# Side-chain substitutions in a minibinder against a bacterial luciferase-like protein

The site on this bacterial luciferase-like domain-containing protein mixes exposed hydrophobic side chains with polar and charged ones, along a helix and nearby loops. A binder had to cover the former while accommodating the latter. All structures and binding effects described here were computed, not measured.

Target sequence: MSKEISVLLPGSFFEDGFNNKLDYLAKKNIKNIYLFDHSINPSDEKKSMYSIKKGLSVIHENTNYSFNLGVCVLNINVRKIDVLFSEYINPMLEIKNFRLGLGTGDNRYEENRIKYSNNLDYIINDLINKYTFSIDGNNLFIGGTSQKKIDLIKKYSVGINQWFGDEKKLISIYENIDKNKPILGRLSHCQNIQKINENPFTIFEQILVLKDSNIKNFYSQIDMILL

Starting binder sequence: SSSGDDNDPAVKELRAILDYARANGIVPDLDRAVALLREIAERVGFDKARDVLQPAYFDFPPDQQIELNELMLELKARYGR

The 81-residue minibinder faced the site with helices 3 and 4. Each round modified the running best, initially this starting design.

## Round 1: Leu73Glu and Lys76Arg

In binder helix 4, Leu73 grazed target Asp223 and Leu227, and Lys76 packed against Leu227. The variant was predicted to bind far more weakly than the running best. It could not be placed reliably on the target. Glutamate may have repelled Asp223, although neither substitution was tested alone.

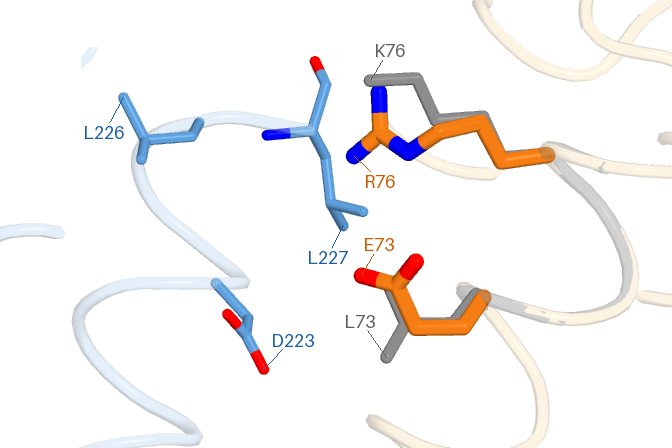
Leu73Glu and Lys76Arg are overlaid on the earlier pose near target Asp223, Leu226 and Leu227, with old side chains gray, new ones orange and target residues blue. Each close-up shows one of several predicted models, with close polar atoms joined by dashes; the text follows the consensus of the predictions, so the two can differ.

## Round 2: Tyr57Thr

Binder Tyr57, in helix 3, rested on target Met224. Threonine rendered the binder much less potent in the prediction. No dependable pose emerged, plausibly because the short side chain could not replace an aromatic face against methionine.

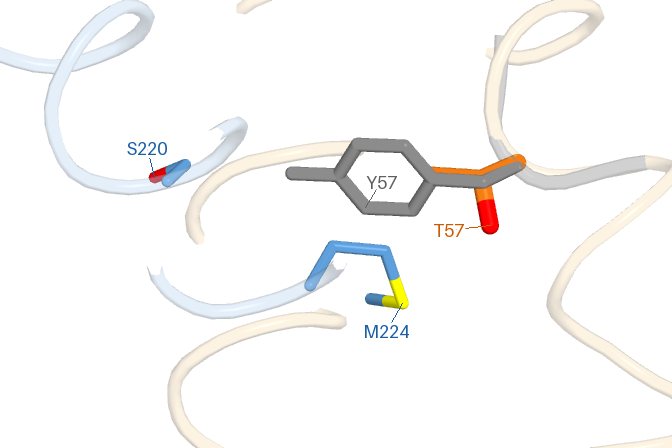
Tyr57Thr is overlaid on the earlier pose beside target Ser220 and Met224.

## Round 3: Pro55Leu and Phe58Trp

In binder helix 3, Pro55 brushed target Gln194, while Phe58 lay against Ile193, Lys211 and Gln221. Against the running best, the pair was predicted to leave a far poorer binder. Its placement was uncertain. Replacing proline could have altered the local backbone, but the effects of the two substitutions could not be separated.

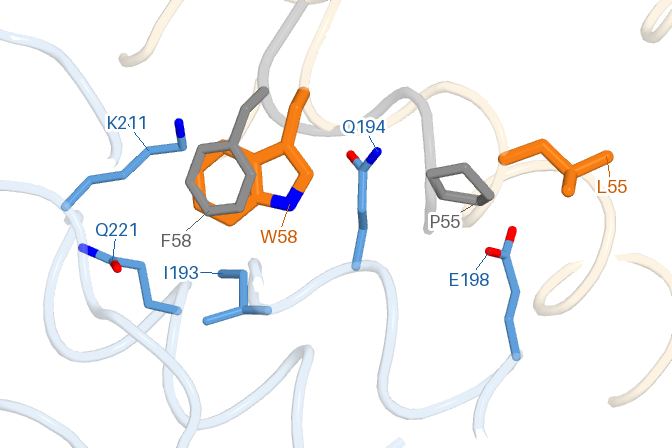
Pro55Leu and Phe58Trp are shown with target Ile193, Gln194, Glu198, Lys211 and Gln221.

## Round 4: Phe58Ala

Binder Phe58, whose ring bridged target Ile193, Lys211 and Gln221, became alanine. Predicted engagement was severely impaired. The model found no convincing complex, probably because a methyl group left this patch uncovered.

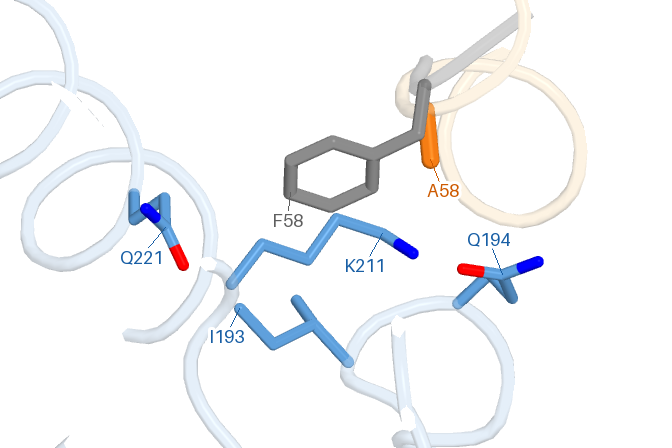
Phe58Ala is overlaid on the earlier pose among target Ile193, Gln194, Lys211 and Gln221.

## Round 5: Tyr57Val

Valine replaced binder Tyr57, which contacted target Met224. The variant's computed affinity decreased sharply, and its pose was unresolved. Like threonine, valine is short and branched near the backbone, so hydrophobicity apparently could not substitute for the ring's reach and shape.

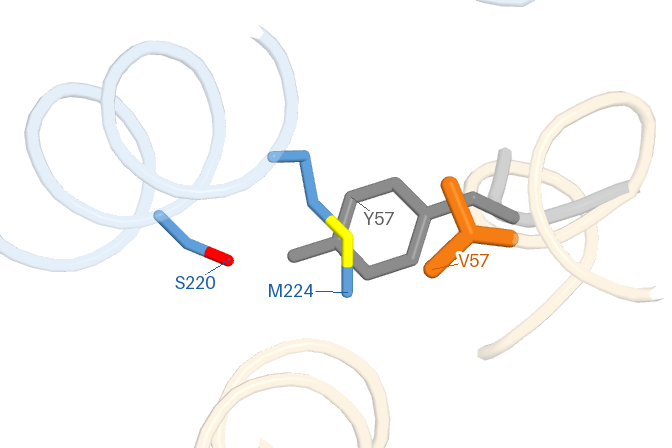
Tyr57Val is shown with target Ser220 and Met224.

## Round 6: Arg22Asn and Arg50Trp

Binder Arg22, in helix 1, made marginal contact with target Gln194. Arg50, in helix 3, packed against target Leu227 and hydrogen-bonded to its backbone. The variant was predicted to bind far more weakly, with no settled orientation. Tryptophan may have been unable to reproduce that bond, though Arg22Asn could also have contributed.

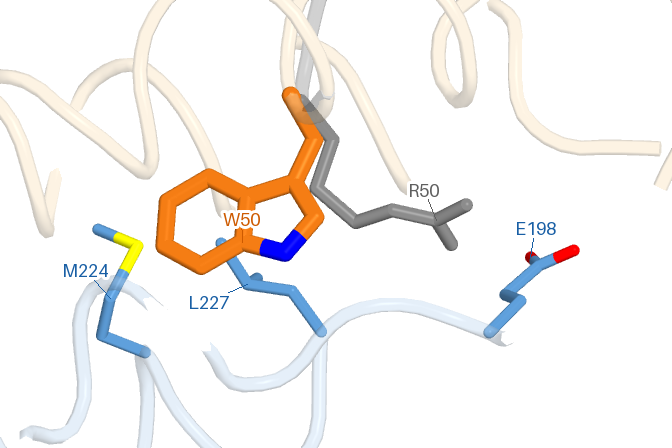
Arg50Trp is overlaid on the earlier pose near target Glu198, Met224 and Leu227.

## Round 7: Arg50Ala

Binder Arg50, which held target Leu227 by its backbone and through packing, became alanine. This rendered the binder much less potent in the model. No trustworthy pose remained. Alanine offers neither reach nor a side-chain hydrogen-bond donor, which likely explained the loss.

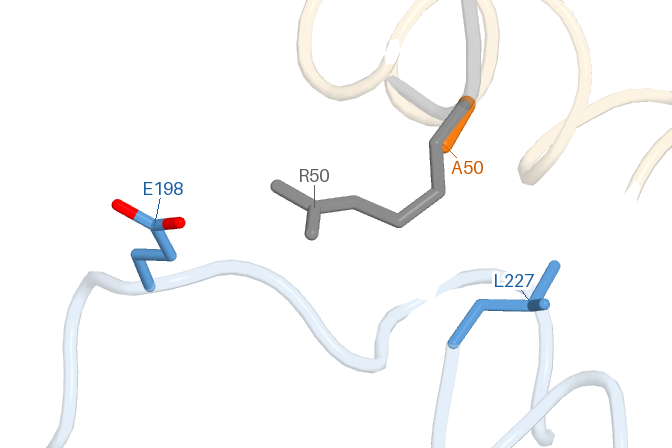
Arg50Ala is overlaid on the earlier pose near target Glu198 and Leu227.

## Round 8: Pro62Ala and Lys76Arg

In binder helix 4, the backbone of Pro62 hydrogen-bonded to target Asn217, and Lys76 lay against Leu227. The pair was predicted to leave a much poorer binder, whose position was indeterminate. Alanine retains the backbone carbonyl, so lost proline rigidity or the bulkier arginine tip may have been responsible.

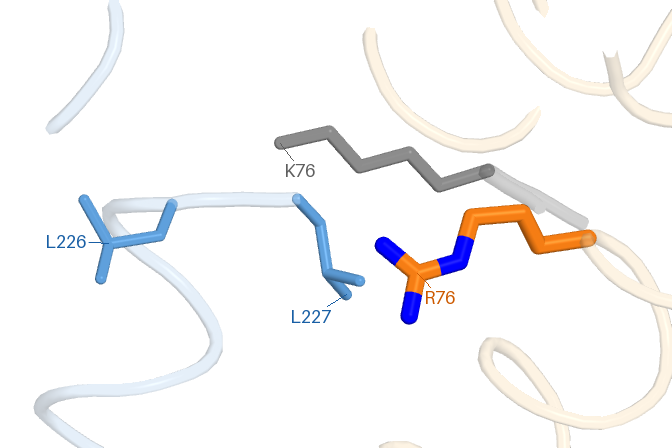
Lys76Arg is shown with target Leu226 and Leu227.

## Round 9: Asn69Asp

Binder Asn69, in helix 4, packed against target Ser220 and hydrogen-bonded to Asp223. With aspartate, predicted engagement was greatly impaired. No credible complex formed. The substitution preserved size but exchanged a hydrogen-bond donor for a negative charge, probably repelling Asp223.

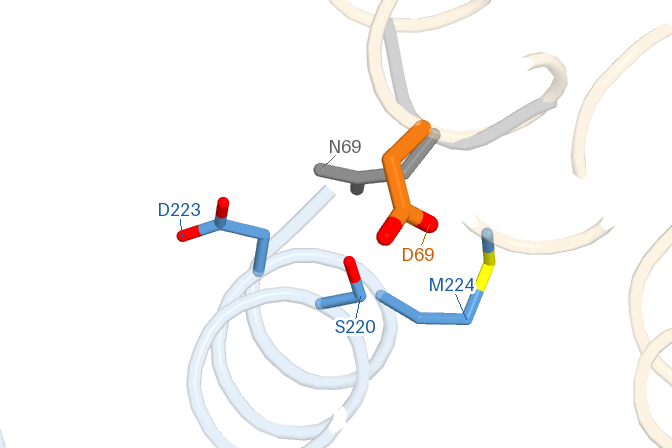
Asn69Asp is overlaid on the earlier pose beside target Ser220, Asp223 and Met224.

## Round 10: Arg50Gln

Glutamine replaced binder Arg50, a backbone-bonding partner of target Leu227. Computed affinity fell steeply, and the binder could not be positioned with confidence. Glutamine can donate hydrogen bonds but is shorter and neutral. Together with the alanine and tryptophan variants, this suggested that arginine's length, charge or both mattered.

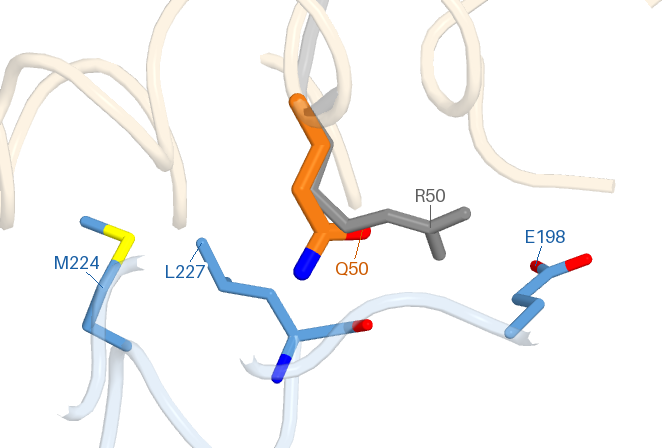
Arg50Gln is overlaid on the earlier pose near target Glu198, Met224 and Leu227.

## Round 11: Phe46Pro and Ile66Val

Binder Phe46, in helix 3, contacted target Leu227, and Ile66, in helix 4, contacted Lys216 and Asn217. The variant was predicted to bind far more weakly and lacked a reliable pose. Proline could have disturbed the helix and valine could have loosened packing, but their shares were unknown.

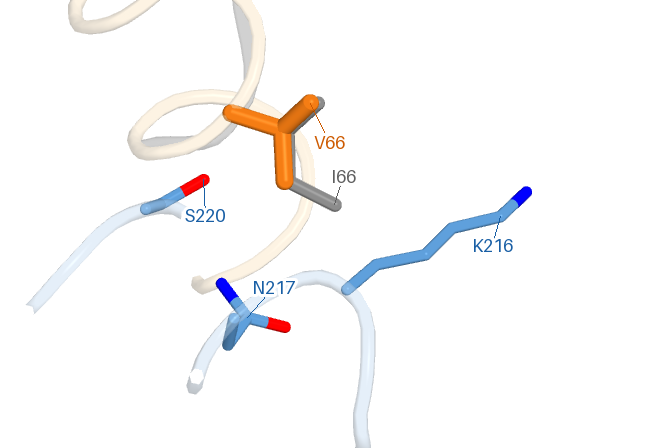
Ile66Val is overlaid on the earlier pose beside target Lys216, Asn217 and Ser220.

## Round 12: Gln65Asn

Binder Gln65, in helix 4, only skimmed target Asn217. Asparagine rendered the binder much less potent in the prediction, leaving its pose in doubt. The original contact was too slight to explain so large an effect.

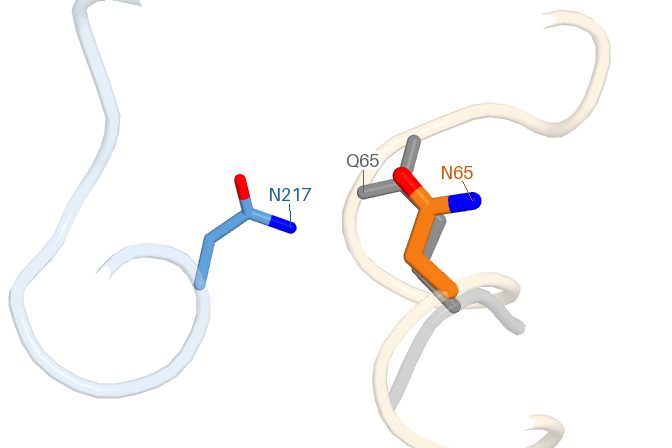
Gln65Asn is shown with target Asn217.

## Round 13: Phe58Tyr and Lys76Arg

Binder Phe58 sat against target Ile193, Lys211 and Gln221, and Lys76 against Leu227. The pair was predicted to leave a far poorer binder, with no well-defined placement. The added hydroxyl may have fitted badly, but Lys76Arg had now appeared in three unfavorable pairs and was also a plausible cause.

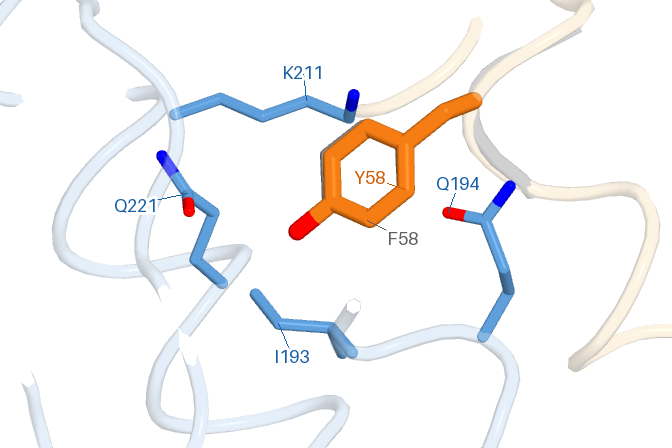
Phe58Tyr is overlaid on the earlier pose among target Ile193, Gln194, Lys211 and Gln221.

## Round 14: Ile66His

Histidine replaced binder Ile66, which nestled against target Lys216 and Asn217. Predicted engagement was strongly impaired, and the complex was poorly determined. The flat, polar ring may have matched this surface less well than isoleucine, whose shape valine would also only partly reproduce.

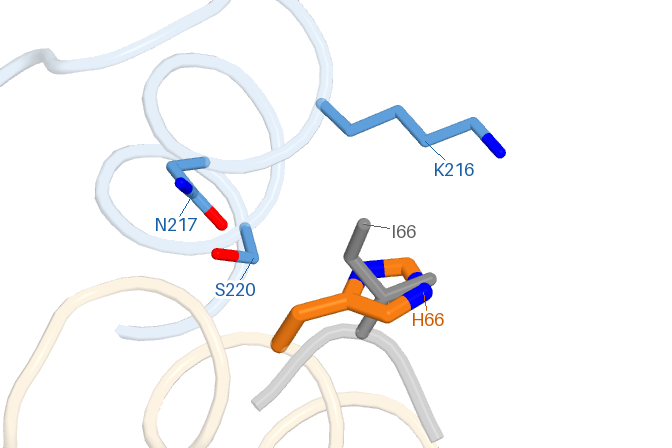
Ile66His is shown with target Lys216, Asn217 and Ser220.

## Round 15: Gln54Arg and Leu73Lys

Binder Gln54, in helix 3, packed against target Met224 and hydrogen-bonded to its backbone, while Leu73 lightly contacted Asp223 and Leu227. The variant's computed affinity increased, and it became the running best.

Arg54 kept the Met224 interactions, packed against target Ile196, and added hydrogen bonds to Asn197 and the Leu227 backbone. Lys73 packed against Asp223 and formed a salt bridge with it, consistent with the repulsion proposed for glutamate there. Longer reach and complementary charge probably helped, although neither substitution could be credited alone.

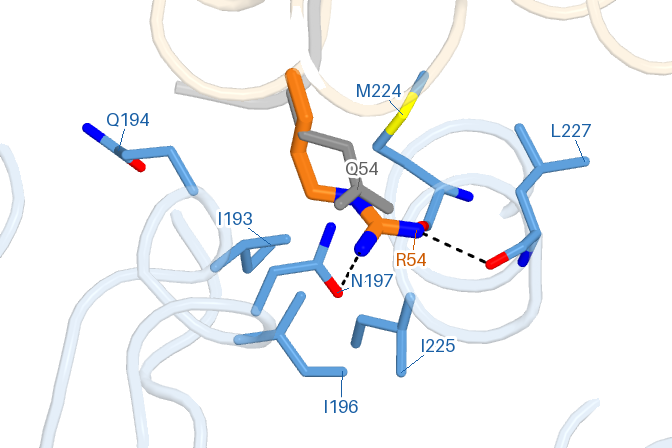
Gln54Arg is shown with target Ile193, Gln194, Ile196, Asn197, Met224, Ile225 and Leu227.

## Round 16: Phe58Trp

In the design carrying Arg54 and Lys73, tryptophan replaced binder Phe58, which covered target Ile193, Lys211 and Gln221. This variant was predicted to bind far more strongly and became the running best.

Trp58 retained that packing, extended it to target Gln194 and hydrogen-bonded to Gln221. The indole's broader face and NH donor likely suited this partly polar patch. Elsewhere, the binder's Asp51 backbone bonded to target Asn197, Asp59 bonded to Gln194, and Met72 packed against Met224, while Asn69 lost its packing against Asp223. The contrast with round 3 could reflect the absence of Pro55Leu, the presence of Arg54 and Lys73, or both.

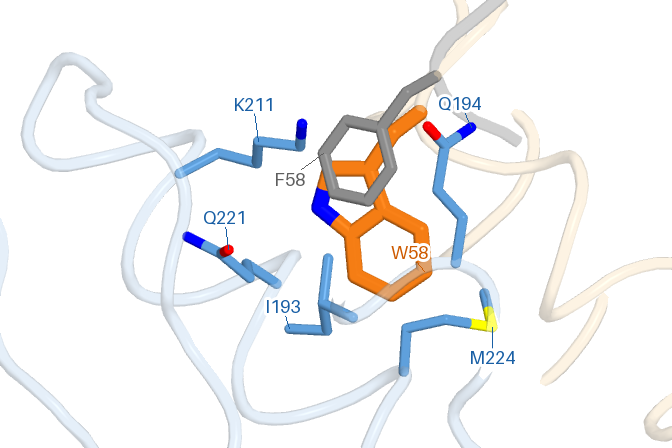
Phe58Trp is shown with target Ile193, Gln194, Lys211, Gln221 and Met224.

## The final design

The best design carried Gln54Arg, Phe58Trp and Leu73Lys. It had a confidently modelled interface and was predicted to bind far better than the starting design.

Final binder sequence: SSSGDDNDPAVKELRAILDYARANGIVPDLDRAVALLREIAERVGFDKARDVLRPAYWDFPPDQQIELNELMKELKARYGR

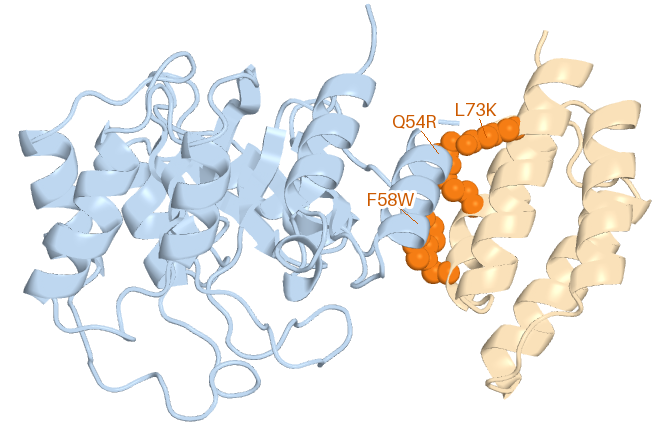
The final complex shows the target in pale blue, the binder in pale orange and the substituted side chains as orange spheres.

## What the predictions favor at this site

On binder helix 3, the predictions favored large aromatics: Tyr57 against target Met224 and bonded to Ser220, and Trp58 across Ile193, Gln194, Lys211 and Gln221. They also favored long, cationic donors, with binder Arg50 and Arg54 reaching the target backbone at Leu227 and Arg54 also at Met224.

On helix 4, the preferred partners for target Asp223 were a neutral donor, Asn69, and a positive charge, Lys73. Binder Ile66 supplied aliphatic packing against target Lys216 and Asn217, while Gln65 and the Pro62 backbone hydrogen-bonded to Asn217.

The predictions argued against acidic side chains facing target Asp223, small ones at binder positions 57 and 58, shortening Gln65, histidine at 66 and replacing Arg50. Substitutions tested only in unfavorable pairs, including Pro55Leu and Lys76Arg, warranted caution, but their individual effects remained unknown.